The target is a bacterial Fido domain-containing protein.

Target sequence: MYTYLSEEYLPPLFGYLAERYAKIEEVPNYKDERTGYEKLLAVLEQARADTYYPELFDKVGYLLIQINKGHFFSNGNKRLALVATTVFLDINGKHLKALSKEEYRSLLGRLFPEYKDWSDFPDFSSTDFATYHLSIIIADSGTFGIVHDDLKMRVKAFFTEATE

Starting binder sequence: SRTPMEKVGVKLARELYADQPEAGLRFVLSLPNEYKGTNPKNAKVFYELGQELLKEYQKEKNDAFAKQFKKDLEKALEEFKASQ

A model of the two together, with the target as the first chain:
């Protein structure tokens, strides 16, 4: 039985995003964007459905893809998707492996050979590097011609190989 | 059982603090407003976390920020109690 995200997990996530990214640009006040907030709650509830998402990494992929691509909010959808997914893994006793940037680049490049832009930024940890590029790959998957079912399988494969 | 604050807030605050101590402390101060009028355990969690992180911060510096944070943490606790 998995521990699921629910509405009471959201205030720490939103506060974290606001402080974590204060130097870049403001994140939106997520609660004030009521339609997007309600869509987020619906996605959190849908992830519980074992019929459609039988394994932990099926649920992880669903959350990450839907929040990333769903346009729930005016900004910060990629960052919210990553933080929510990281927290969901953590409350189930899982986290990304301590792979190097080269190892993450190799893994992601193997799963997503269509993607070529491996920009690196000052102060990126290896997991920051991996999740940044994964977020862009998901957001731009249509541009690469990756259909939804294929995207789901590759994202699941990433977490299957990269999580401990 | 542990609350979302205990499961998530503590972890996120410590990750922020490790990267930017002041951001981690500011994050802790933001949490009481989201939980006012809720489970009293939330007051204990954010207060104890704030005290732990402030103690760690003061090993490096006991500056105006540290002194102001201590006052702000006590004020946040009083406001939470008043909302019960």
């Amino acid at each position: 039985m998995y521990t699921y995200l629910s509405e009471e997990y959201l205030p720490p996530l939103f506060g974290y995003l606001a402080e974590r990214y204060a130097k870049i640009e403001e994140v939106p006040n997520y609660k004030d964007e009521r339609t997007g907030y309600e869509k987020l709650l619906a996605v959190l509830e849908q992830a519980r459905a074992d019929t459609y998402y039988p394994e932990l990494f099926d649920k992880v992929g669903y959350l990450l893809i839907q929040i990333n691509k769903g346009h729930f909010f005016s900004n910060g959808n990629k960052r919210l998707a990553l933080v929510a997914t990281t927290v969901f893994l953590d409350i189930n006793g899982k986290h990304l492996k301590a792979l190097s940037k080269e190892e993450y680049r190799s893994l992601l490049g193997r799963l997503f050979p269509e993607y070529k832009d491996w920009s690196d930024f000052p102060d990126f940890s290896s997991t920051d590097f991996a999740t940044y590029h994964l977020s862009i790959i998901i957001a731009d998957s249509g541009t690469f011609g990756i259909v939804h079912d294929d995207l789901k399988m590759r994202v699941k494969a990433f977490f299957t190989e990269a999580t401990e | 059982s542990r609350t979302p604050m205990e499961k998530v807030g503590v972890k996120l605050a410590r990750e922020l603090y490790a990267d930017q101590p002041e951001a981690g402390l500011r994050f802790v101060l933001s949490l009481p407003n989201e939980y006012k009028g809720t489970n009293p355990k939330n007051a204990k969690v954010f207060y104890e976390l704030g005290q732990e992180l402030l103690k760690e911060y003061q090993k490096e510096k006991n500056d105006a920020f540290a002194k102001q944070f201590k006052k702000d943490l006590e004020k946040a606790l009083e406001e939470f109690k008043a909302s019960q």

All structures here are computed, and every outcome is a prediction from the modelled interface, not a measurement.

## Candidate 1: L31E

L31E made the binder much less likely to bind, by the model. Leu31, in the binder's second helix, had packed against the target's Pro12, whereas the glutamate variant found no reliable placement. A charged group probably suited the nonpolar proline ring poorly.

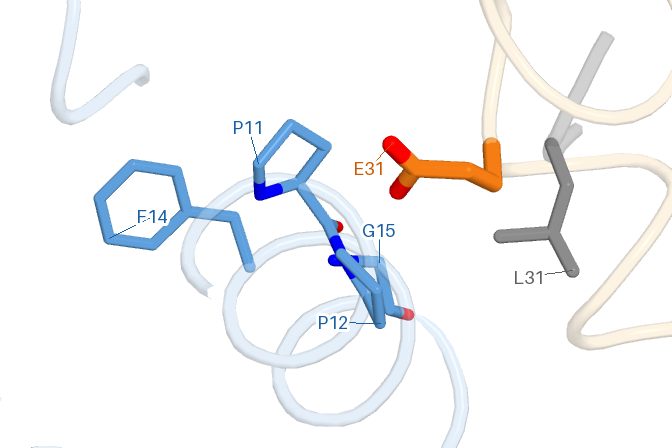
L31E overlaid on the earlier pose, with the old side chain gray, the new one orange, and the target's Pro11, Pro12, Phe14 and Gly15 blue. The close-ups each come from a single predicted structure, whose polar contacts are dashed; the text counts only contacts that most of the models share.

## Candidate 2: F27W

With F27W, the modelled interaction got weaker. Phe27, also in the second helix, had lain against the target's Pro12, Gly15 and Tyr16. Tryptophan left the binding position uncertain, perhaps because its larger ring did not fit.

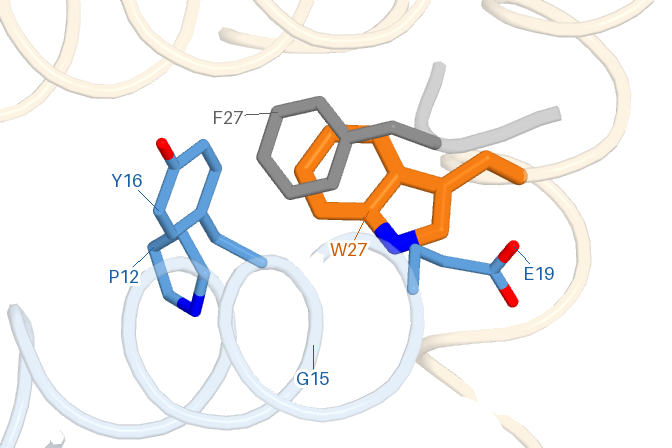
F27W beside the target's Pro12, Gly15, Tyr16 and Glu19.

## Candidate 3: A23K

A23K weakened the modelled interaction sharply. The binder's Ala23 had only grazed the target's Glu19. Lysine might have paired with that acid, but no dependable complex emerged. The long side chain may have lacked room.

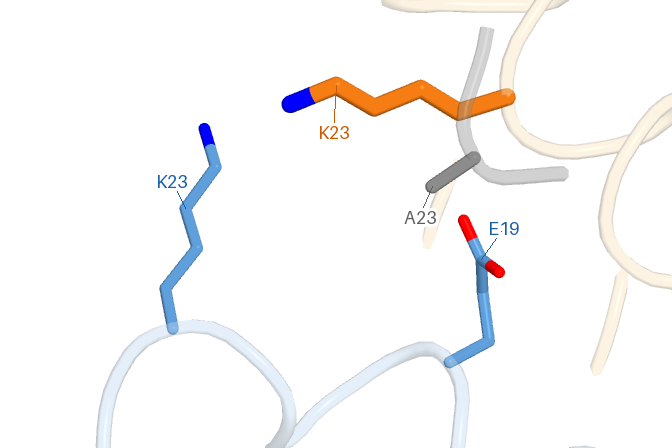
A23K near the target's Glu19 and Lys23.

## Candidate 4: Y35A

After Y35A, binding was far less likely in the model. The binder's Tyr35 had rested on the target's Pro12, and with alanine there was no convincing pose. Removing the ring presumably took away useful packing.

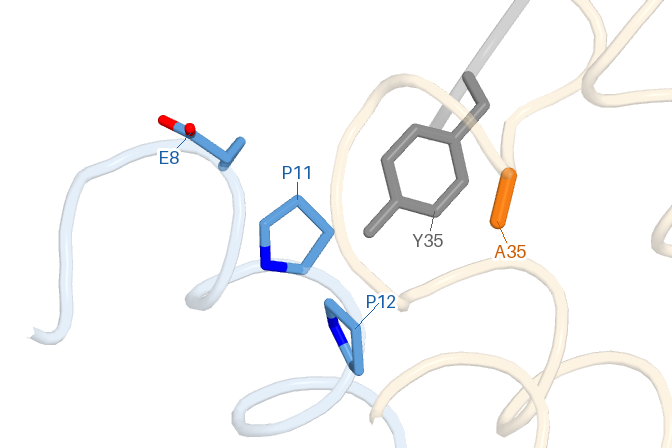
Y35A overlaid on the earlier pose, near the target's Glu8, Pro11 and Pro12.

## Candidate 5: K7E

K7E strengthened the modelled interaction and was carried into the running best. Neither lysine nor glutamate at this position in the binder's first helix touched the target consistently, so direct contacts did not explain the gain.

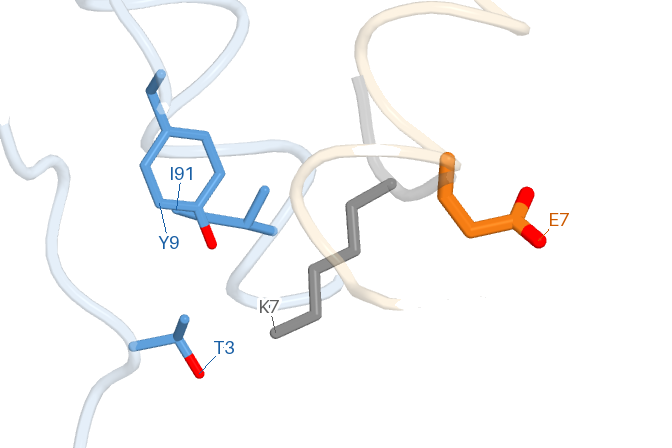
K7E with the target's Thr3, Tyr9 and Ile91.

## Candidate 6: F27W

F27W, now alongside Glu7, made the modelled interaction much weaker. In the running best, Phe27 covered the target's Pro12, Gly15, Tyr16 and Glu19. Tryptophan again gave no trustworthy arrangement, consistent with a limit on bulk here.

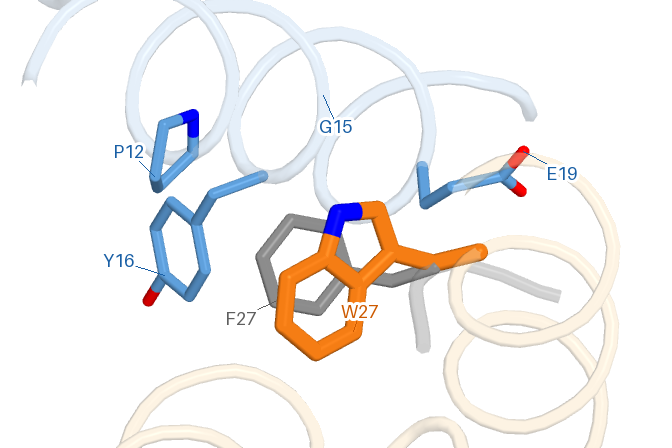
F27W overlaid on the earlier pose, beside the target's Pro12, Gly15, Tyr16 and Glu19.

## Candidate 7: Y35H

The model rated Y35H far less likely to bind. The binder's Tyr35 only brushed the target's Pro12 in the running best, yet histidine, like alanine, left the complex ill defined. So light a contact hardly explained the loss; the larger ring may also have supported the binder's own fold.

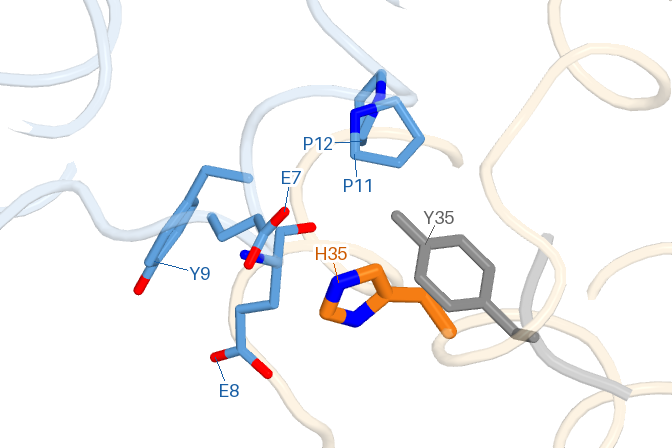
Y35H overlaid on the earlier pose, near the target's Glu8, Tyr9, Pro11 and Pro12.

## Candidate 8: M5R

M5R greatly weakened the modelled interaction. Met5, in the binder's first helix, had packed against the target's Glu8 and Tyr9. Despite the nearby acid, the arginine variant could not be placed reliably, suggesting that the site preferred nonpolar packing to a charge partner.

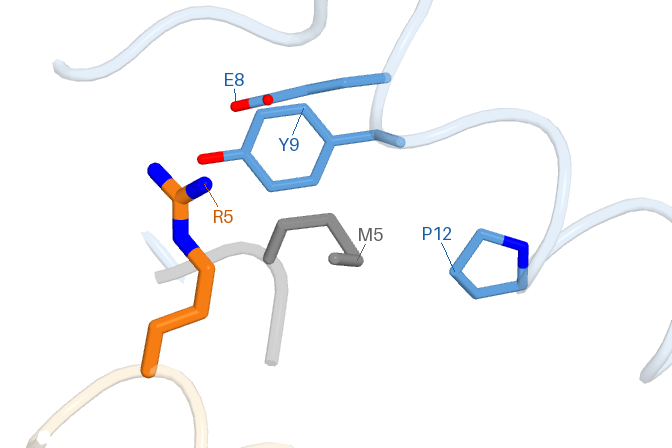
M5R overlaid on the earlier pose, near the target's Glu8, Tyr9 and Pro12.

## Candidate 9: K11G

With K11G, the predicted likelihood of binding fell steeply. The binder's Lys11 had both packed and formed a salt bridge with the target's Asp90, and the glycine variant had no clear pose. Glycine removes the charge and also tends to destabilize helices, so either effect could have mattered.

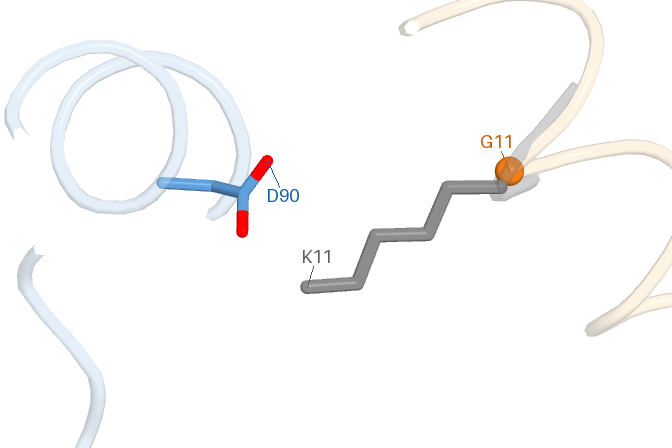
K11G overlaid on the earlier pose, opposite the target's Asp90.

## Candidate 10: G50A

G50A made the modelled interaction much stronger and joined K7E in the running best. Position 50, in the binder's third helix, had no lasting target contact before or after. Elsewhere, the binder's Pro4 gained packing against the target's Thr3, while Lys11 lost its packing against the target's Asp90 but kept the salt bridge. Alanine favors helices more than glycine does, so it may have steadied the fold.

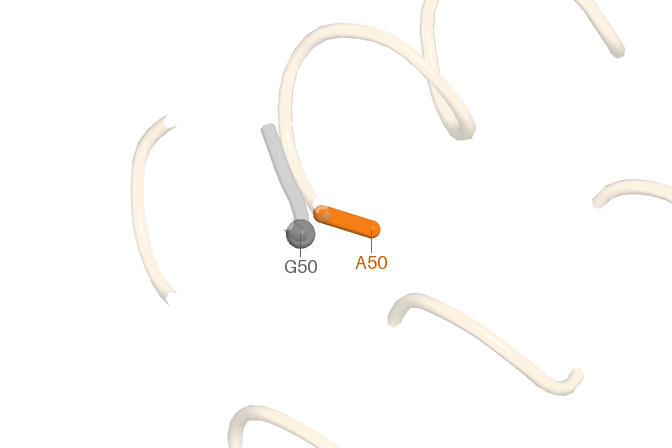
G50A, with no target residue close enough to be drawn.

## Candidate 11: L12N

L12N left the binder far less likely to bind, by the model. Leu12, in the first helix, had packed on the target's Pro12 and Tyr16. Asparagine still touched Tyr16 and formed a hydrogen bond to the Pro12 backbone, but that bond apparently could not repay the loss of hydrophobic packing.

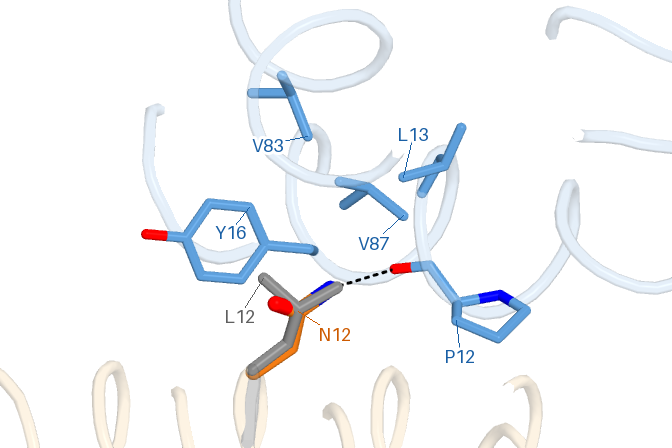
L12N among the target's Pro12, Leu13, Tyr16, Val83 and Val87.

## Candidate 12: F27S

F27S left the modelled interaction about the same and was not kept. Serine retained contact with the target's Glu19 but gave up Pro12, Gly15 and Tyr16. The binder's Leu12 gained packing on the target's Val87, while the target's Arg20 lost a salt bridge from the binder's Asp19 and a backbone hydrogen bond from its Gln20. The phenyl ring seemed dispensable despite its broad contact.

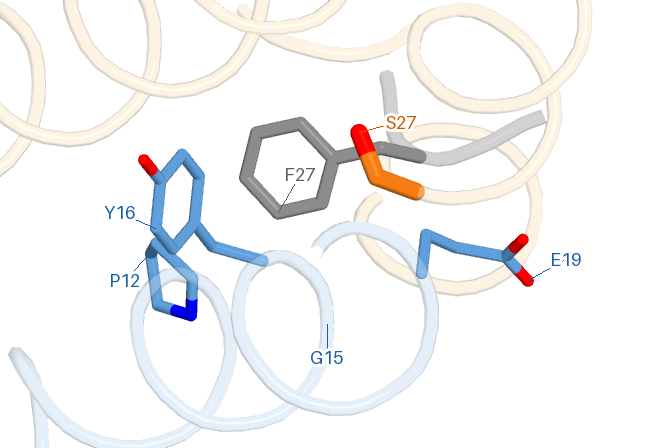
F27S beside the target's Pro12, Gly15, Tyr16 and Glu19.

## Candidate 13: F27L

Binding was about as likely with F27L, by the model, and the running best stood. Leucine packed on the target's Gly15 and Tyr16 but no longer on Pro12 or Glu19, and the binder's Leu12 picked up the target's Leu13. Position 27 appeared to tolerate shrinking better than enlarging.

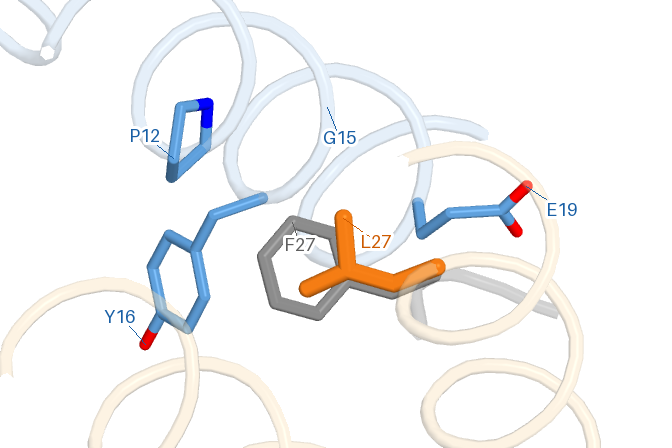
F27L beside the target's Pro12, Gly15, Tyr16 and Glu19.

## Candidate 14: V8K

The modelled interaction became much weaker with V8K. Val8, in the binder's first helix, had nestled against the target's Tyr9 and Val87. The variant adopted a different pose, where lysine formed a salt bridge with the target's Asp150 but lay near the like-charged Arg154. The original hydrophobic site probably could not accommodate a long, charged side chain.

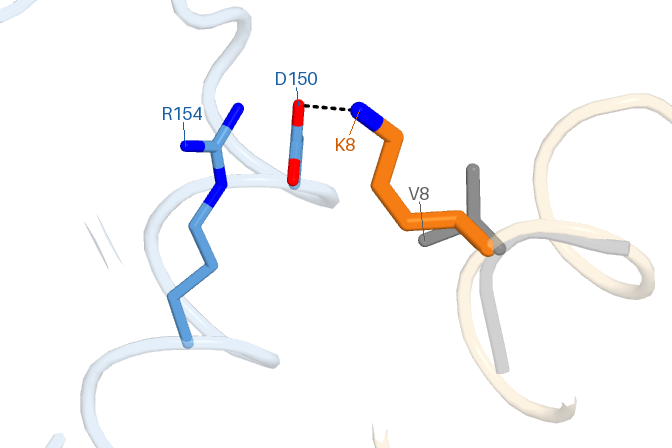
V8K near the target's Asp150 and Arg154, with the old binder overlaid on the new pose.

## Candidate 15: N42H

N42H made binding more likely, by the model, and entered the running best. Asn42, in the binder's third helix, had scarcely reached the target's Glu8, whereas histidine formed a hydrogen bond with it. The binder's Tyr35 also gained packing on Glu8, although its Gln20 lost the hydrogen bond to the target's Arg20 backbone. The firmer hold around Glu8 plausibly outweighed that loss.

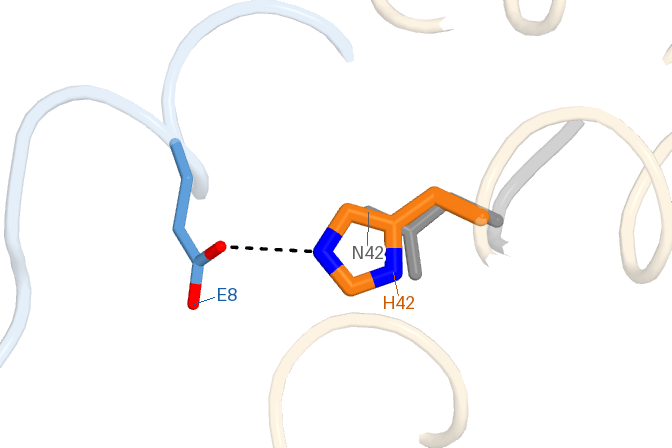
N42H beside the target's Glu8.

## Candidate 16: R26K

R26K made little difference to the modelled interaction and was set aside. Arg26, in the binder's second helix, had packed against the target's Glu19 and formed a salt bridge with it. Lysine kept the packing and positive charge without the bridge, suggesting that this particular pairing contributed little.

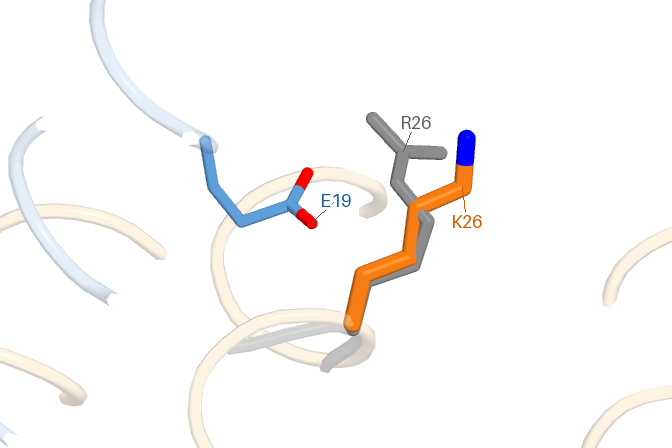
R26K beside the target's Glu19.

## Candidate 17: F27M

With F27M, the modelled interaction was essentially unchanged, so the binder's Phe27 stayed. Methionine packed against the same target residues, Pro12, Gly15, Tyr16 and Glu19. Its flexible nonpolar chain apparently served as well as the ring.

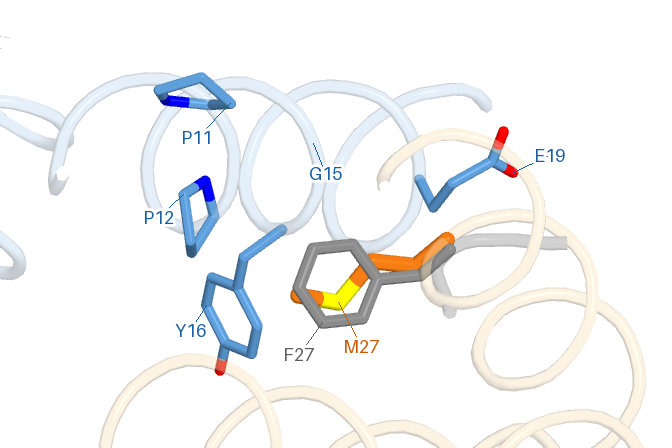
F27M near the target's Pro11, Pro12, Gly15, Tyr16 and Glu19.

## The final design and what the target favors

The best design overall combined K7E, G50A and N42H. By the model, it was far more likely to bind than the starting binder, and its interface was predicted with confidence.

Final binder sequence: SRTPMEEVGVKLARELYADQPEAGLRFVLSLPNEYKGTNPKHAKVFYELAQELLKEYQKEKNDAFAKQFKKDLEKALEEFKASQ

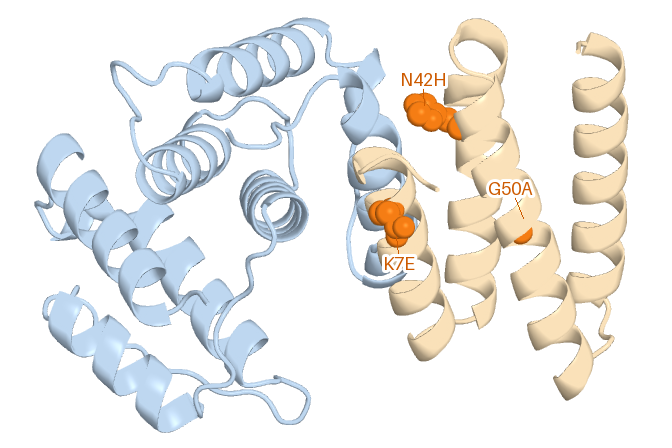
The final complex, with the target pale blue, the binder pale orange and the side chains that differ from the start as orange spheres.

The predictions favor nonpolar packing along the target's helical surface from Glu8 to Tyr16 and on nearby Val87. The binder supplied it through Met5 on Glu8 and Tyr9, Val8 on Tyr9 and Val87, Leu12 on Pro12 and Tyr16, and Leu31 on Pro11 and Pro12. The charged or polar replacement tried at each position weakened predicted binding greatly.

Around this patch, the predictions favor the binder's Lys11 opposite the target's Asp90 and its His42 hydrogen-bonded to the target's Glu8. They also favor the binder's Tyr35, which finally packed on the target's Glu8 and Pro11 and bonded to the Glu8 backbone. Away from direct contact, they prefer glutamate at binder position 7 and alanine at 50.

Binder position 27 accepted phenylalanine, methionine, leucine or serine, and position 26 arginine or lysine. The predictions argue against tryptophan at 27, lysine in place of the small Ala23, glycine at 11 or 50, alanine or histidine at 35, and trading hydrophobic packing for a possible hydrogen bond or salt bridge.